Substitutions in a nanobody against an archaeal winged helix-turn-helix protein

The target is a winged helix-turn-helix domain-containing protein from the TACK group: MPRFPSWYIIYQILKGENRVMTEQEIYEKARAIDPMISISDVEKALMKLELNGKIRVYEGSKKGILNVELAEGTSFLTPDEE

The starting nanobody, numbered sequentially along the chain: QVQLQESGGGLVQPGGSLRLSCAASGRTSGILSMSWFRQAPGKEREFVAVAVVNSNVLFYADSVQGRFTVSRDDAKNTVYLQMNSLKPEDTAVYYCAITRKLPDGTPERYWGQGTQVTVSA

Predicted structure:
Amino acid sequence: MPRFPSWYIIYQILKGENRVMTEQEIYEKARAIDPMISISDVEKALMKLELNGKIRVYEGSKKGILNVELAEGTSFLTPDEE
Amino acid sequence: QVQLQESGGGLVQPGGSLRLSCAASGRTSGILSMSWFRQAPGKEREFVAVAVVNSNVLFYADSVQGRFTVSRDDAKNTVYLQMNSLKPEDTAVYYCAITRKLPDGTPERYWGQGTQVTVSA
């Protein structure tokens, strides 16, 4: 199996999909890459990524369902960096 | 049951290229990813590359990054490995693997029989 940290796997999933994803969608794709990944690993990874400004996590129109997307500050190509 | 058919291995000189193919057939519902591993004589089997089904997500081992390209055709349940700039240390039996989601939701891995790749002068 790949020996990448869970946060790296999850960050690559978000970059590759480049869309809003639910926590469950991220979990399913992460397990496709590394079957040993647990939902707890995903939650810790999302917390780490959010704290480091790489992603935004928010509750959408459905209660209890978390949405995840790349944050604008996750790239060096912000509107002010032309 | 799932059947994995690998092809494309062979003997090549350093700097050369090979393309491996692996088709999955039989019970192919629930395939989550298709991947390549390799095993050199006397060594443990190691990860090479993985492609996530219905996704743009790809991963590579550091040792092959920039030289190997994994791709897939989801309609044919087939994964490919394009190997460029081959080195003697790439010599190994290359195994195709898939991960399927079982009815209870757990992922299970299935292996092909392997195809030999030999890189020598």

All structures and binding effects here are computed, not measured, and reflect how a structure prediction model judges the interface.

1. L32D in CDR1 leaves predicted binding essentially unchanged. The model cannot place the nanobody reliably with either leucine or aspartate here, so there are no trustworthy contacts to compare. The starting design remains the parent sequence.

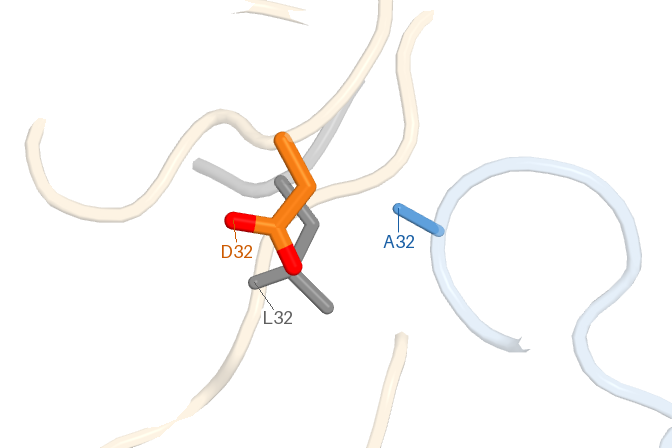
L32D near target A32, with the old side chain in gray, the new one in orange and target residues in blue. These views use one predicted model apiece and draw its polar contacts as dashes; a bond that most other predictions lack is treated as absent in the text.

2. L32V+S55T+N56S+F59N, spanning CDR1 and CDR2, is predicted to bind more weakly. The docking is uncertain both before and after, so contacts offer no explanation and no single substitution can be blamed. None is kept.

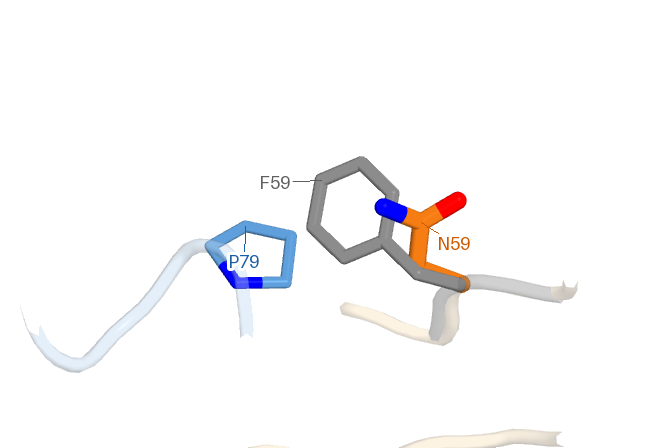
F59N and target P79, with the old binder superimposed on the new pose.

3. S33G in CDR1 is expected to enhance affinity. The nanobody now has a credible position on the target, with its G33 just grazing target A32. So faint a contact hardly explains the gain, though removing the side chain may help the loop settle beside that helix. This mutant becomes the parent sequence.

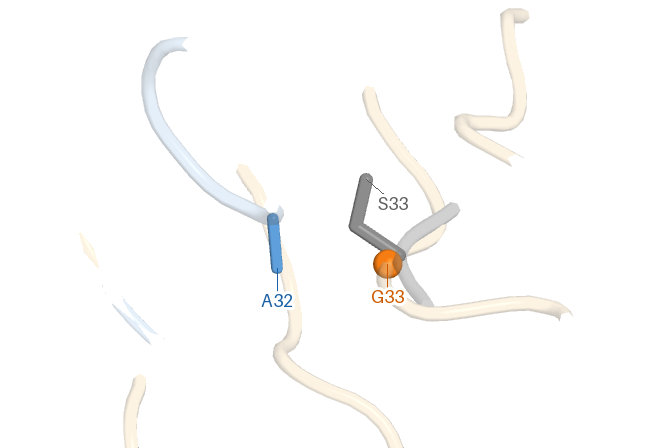
S33G beside target A32.

4. With G105D in CDR3, predicted affinity rises. The glycine already makes a backbone hydrogen bond to target R31, and aspartate keeps it while adding a salt bridge to the same arginine. The carboxylate also sits near the negative charge of target E28, but the attraction apparently outweighs that repulsion. D105 is carried forward.

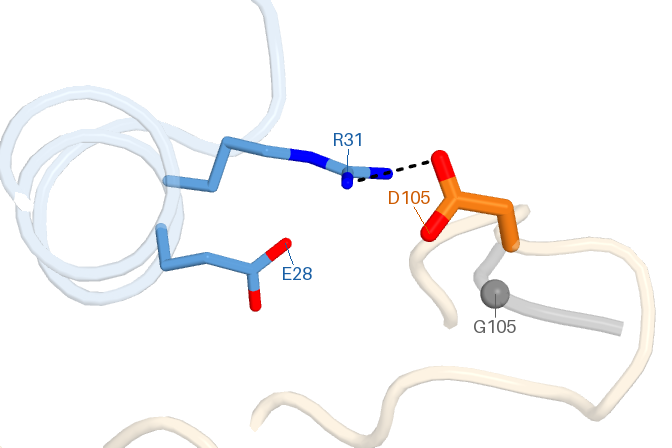
G105D with target E28 and R31.

5. Predicted binding is about the same for P107A in CDR3. Proline rests against target R31 and P35, whereas alanine reaches only P35. The full ring seems dispensable as long as a small nonpolar group remains. The parent sequence keeps its proline.

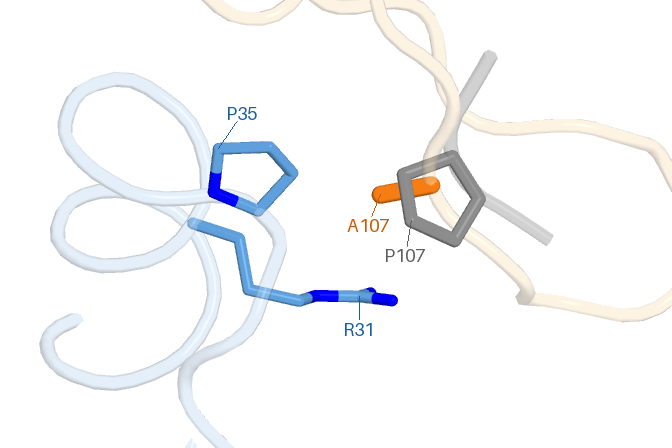
P107A with target R31 and P35.

6. T106W in CDR3 sends computed binding down. Threonine only brushes target R31, and tryptophan finds no consistent partner on the target. The large ring adds nothing to the interface and may disturb the loop between binder D105 and P107. T106 stays.

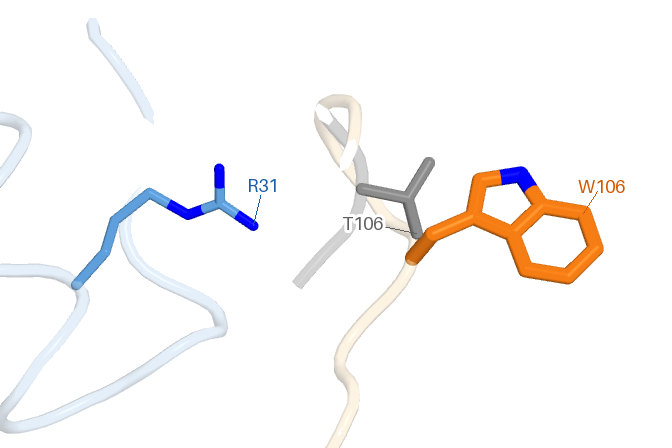
T106W near target R31.

7. T99V in CDR3 makes no real difference to predicted binding. The two side chains have nearly the same branched shape, and both lie against target P35. Trading the hydroxyl for a methyl brings no new contact, and the substitution is not adopted.

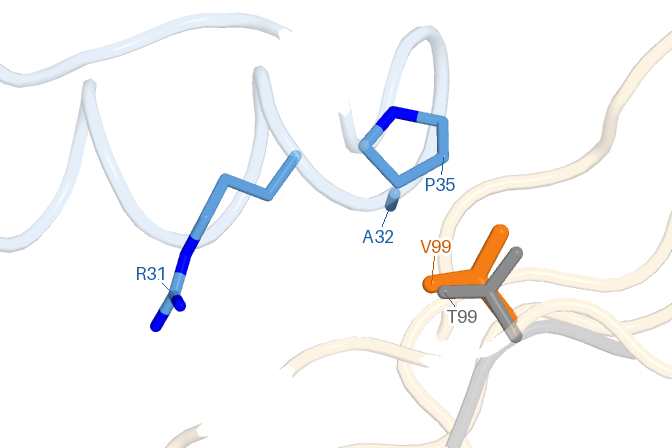
T99V with target R31, A32 and P35.

8. G30S+F59L+K101R+P107A, touching all three CDRs, is predicted to bind more tightly. Binder position 30 has no lasting target contact as glycine or serine. In CDR2, L59 still covers target F4, Y8, Q12 and I33, giving up the phenylalanine's contact with I9. In CDR3, R101 preserves the lysine's salt bridge to target E28, and A107 here retains the proline's contacts with both R31 and P35.

Elsewhere, binder R109 gains a hydrogen bond to the backbone of target I33, while binder N54 loses a backbone hydrogen bond to target K29 and binder S55 no longer leans on that lysine. The gain could come from this small rearrangement, but it cannot be assigned to any one substitution. All four enter the parent sequence.

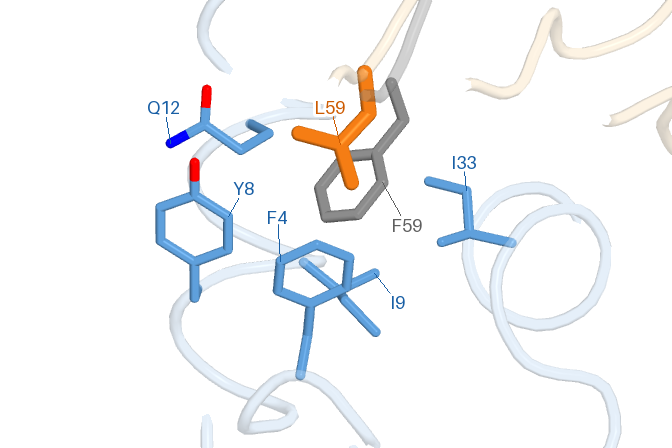
F59L with target F4, Y8, I9, Q12 and I33.

9. Predicted affinity falls sharply with V57R in CDR2. Valine fits against target I13, G16 and E17, and with arginine the model no longer settles on a binding position. The nearby glutamate might look like a salt bridge partner, but a glycine lets side chains come very close to a helix, probably leaving too little room for arginine. V57 is retained.

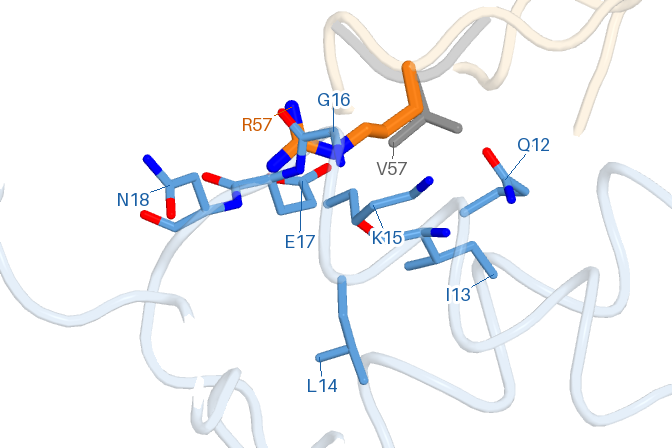
V57R superimposed on the earlier design's pose, with target residues Q12 through N18.

10. V52K in CDR2 is expected to reduce affinity greatly. Valine nestles among target K29, A32 and I33, and the lysine mutant cannot be docked with any certainty. In the parent's arrangement, lysine would put a positive charge into a largely nonpolar contact next to another lysine, which is the likely problem. It is discarded.

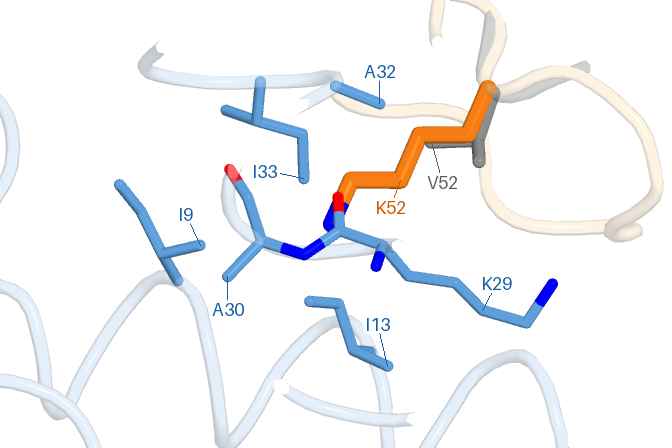
V52K overlaid on the earlier design's pose, with target I9, I13, K29, A30, A32 and I33.

11. For V52E+N54Y+S55R+L59T, all in CDR2, computed binding goes down steeply. In the parent sequence, V52 and L59 make nonpolar contacts on and around target I33, N54 skims target K29, and S55 hydrogen bonds to target E17. The mutant has no dependable pose. Making the two hydrophobic residues polar is a plausible cause, although the four effects cannot be separated. The set is dropped.

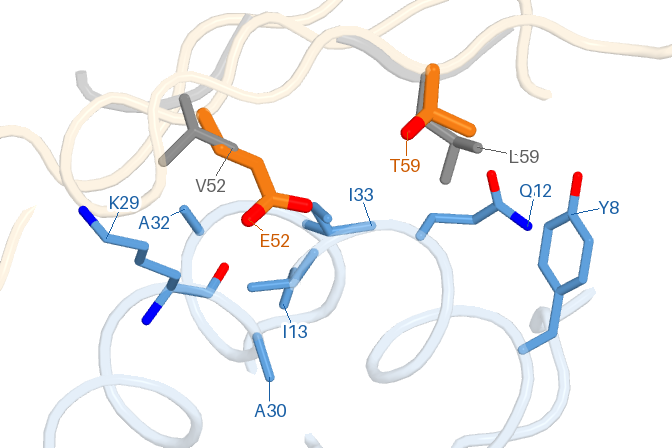
L59T and V52E laid over the earlier design's pose, with target Y8, Q12, I13, K29, A30, A32 and I33.

12. Predicted binding is reduced by R101H in CDR3. Arginine forms a salt bridge with target E28, while histidine makes only glancing contact with target R31. Histidine is shorter and mostly uncharged at neutral pH, so it probably lacks the reach and charge that let both lysine and arginine pair with the glutamate. R101 remains.

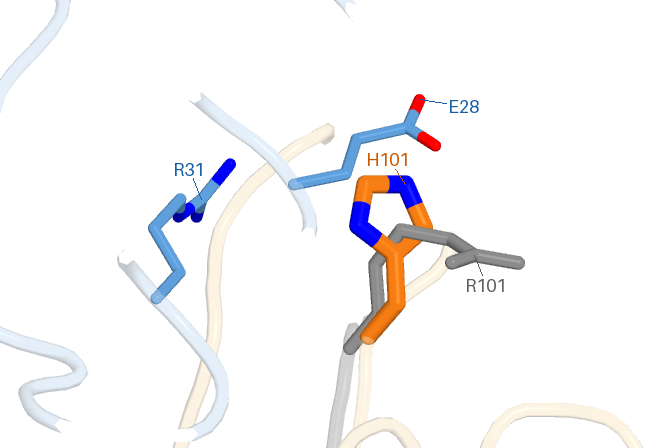
R101H with target E28 and R31.

13. S55D in CDR2 is predicted to bind far more weakly. Serine hydrogen bonds to target E17, and with aspartate the placement of the whole nanobody becomes doubtful. Replacing a hydrogen bond donor with a carboxylate beside another carboxylate presumably turns attraction into repulsion. The serine is kept.

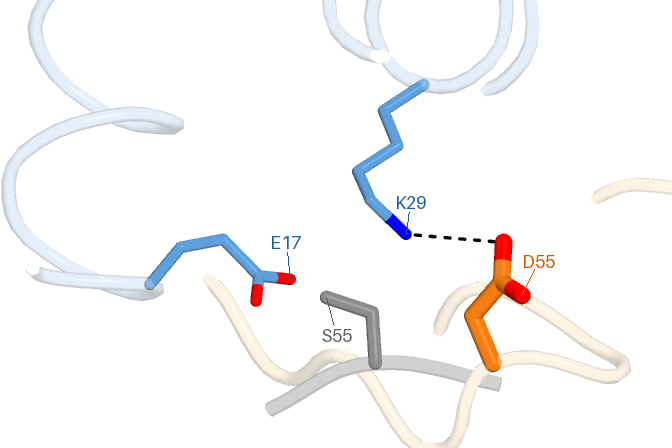
S55D with target E17 and K29.

14. G33S+L59F+R100L+R109Y, spread over the three CDRs, brings a large fall in predicted affinity. Binder S33 presses against target A32 and hydrogen bonds to its backbone, where glycine made only light contact. F59 regains target I9, and binder position 100 stays clear of the target with either side chain. Y109 keeps the arginine's contact with target P35 and its hydrogen bond to the I33 backbone, and also reaches target M1 and P2.

Binder F37 picks up target P2 and binder T99 gains a hydrogen bond to the A32 backbone, but binder V52 loses target A32 and V57 loses target G16. Added contacts evidently do not guarantee a better prediction. Displacement of the two CDR2 valines may matter more, though the responsible substitution is unknown. The parent sequence stands.

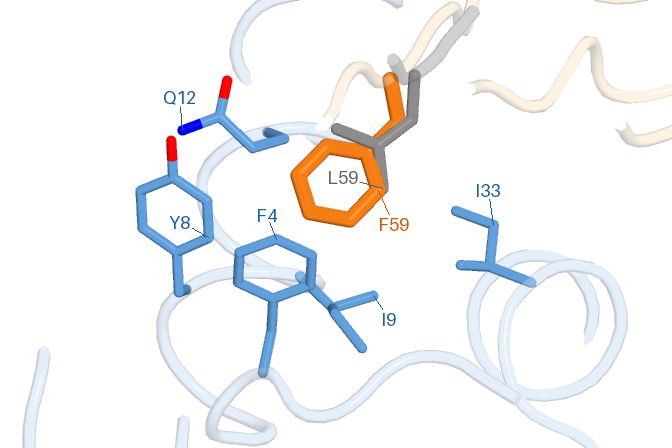
L59F with target F4, Y8, I9, Q12 and I33.

15. With V53T in CDR2, predicted binding is effectively unchanged. Either residue only just reaches target K29, so this position seems peripheral enough to tolerate a hydroxyl. The valine stays in place.

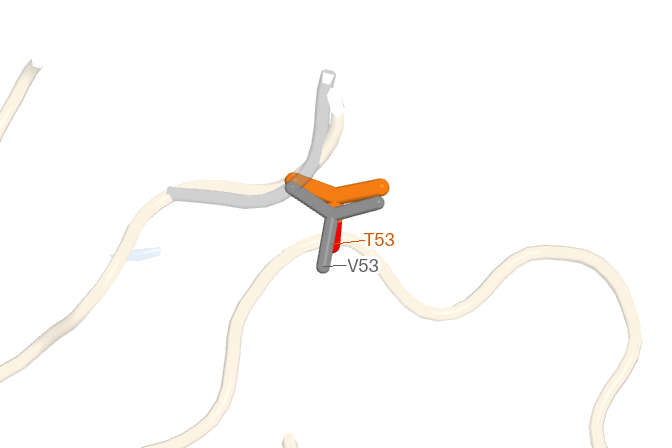
V53T, with no target residue close enough to be drawn.

16. T99V in CDR3, now made in the current parent sequence, is expected to enhance affinity. Threonine and valine both contact target A32 and P35, whereas in mutant 7 this position engaged only P35. With nonpolar neighbours on both sides, a methyl may suit the site better than a hydroxyl. The same substitution can thus fare differently in a different background, and V99 is carried forward.

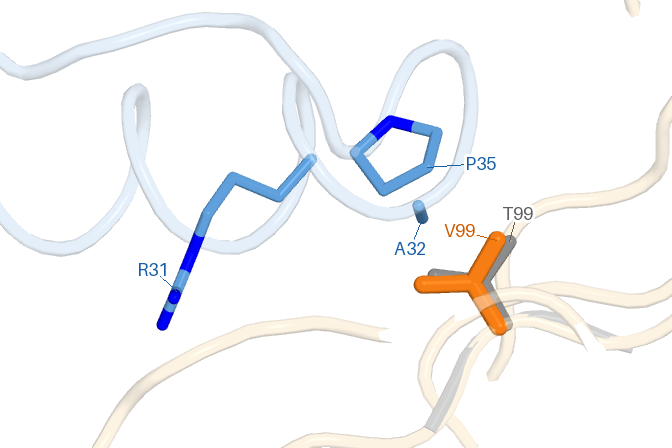
T99V with target R31, A32 and P35.

17. Computed binding drops heavily with V52G in CDR2. Glycine keeps none of the valine's contacts with target K29, A32 and I33, and binder V57 also slips off target G16. Taken with V52K, this suggests that the site needs filling with a compact hydrophobic side chain, and that avoiding charge is not enough. V52 is retained.

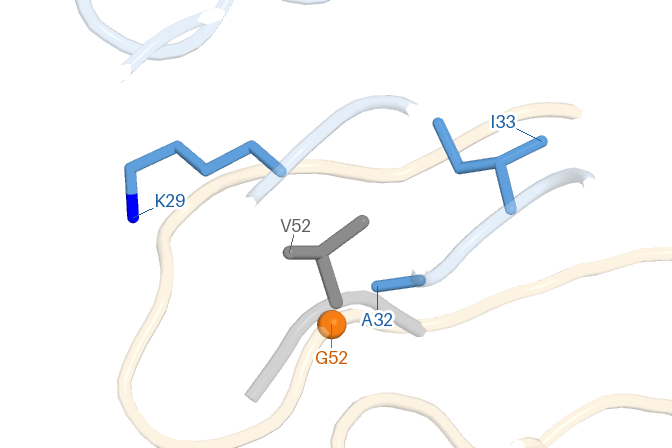
V52G with target K29, A32 and I33.

18. A107G in CDR3 is predicted to bind more weakly. Alanine lies against target R31 and P35, while glycine keeps only a faint touch on P35. Since proline and alanine both serve here, the likely cost is the loss of a small nonpolar contact, perhaps along with a floppier loop. A107 stays.

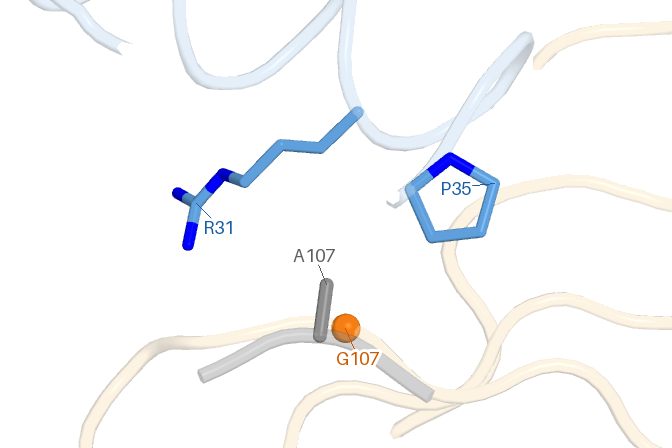
A107G with target R31 and P35.

The best design overall is mutant 16, which carries G30S+S33G+F59L+T99V+K101R+G105D+P107A relative to the start. Its predicted binding is greatly improved, although the modelled interface is only moderately certain.

Its sequence is: QVQLQESGGGLVQPGGSLRLSCAASGRTSSILGMSWFRQAPGKEREFVAVAVVNSNVLLYADSVQGRFTVSRDDAKNTVYLQMNSLKPEDTAVYYCAIVRRLPDDTAERYWGQGTQVTVSA

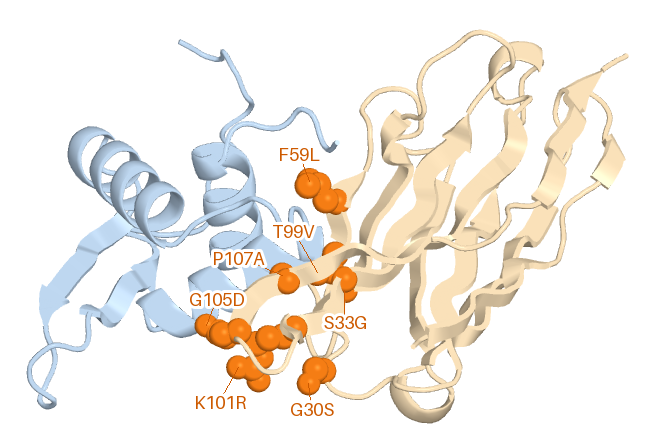
The whole final complex, with the target in pale blue, the binder in pale orange and side chains that differ from the start as orange spheres.

For this target, the predictions favor compact hydrophobic side chains over the surface around target I13, A32, I33 and P35. In CDR2, binder V52 covers target K29, A32 and I33, V57 sits against I13 and G16, and L59 spans F4, Y8, Q12 and I33. In CDR3, V99 and a small nonpolar residue at 107 flank target P35. Glycine is preferred to serine at binder position 33. Binder L32 and V50, and framework residues F37, F47 and W111, add further nonpolar contacts whose importance is not established.

Around that core, the predictions favor matched polar partners: a long positive side chain at binder 101 for target E28, aspartate at 105 for target R31, and serine at 55 for target E17, with binder R109 hydrogen bonding to the target's I33 backbone. They disfavor long charged residues at binder 52 or 57, a negative charge at 55, histidine at 101, tryptophan at 106, and stripping 52 or 107 down to glycine.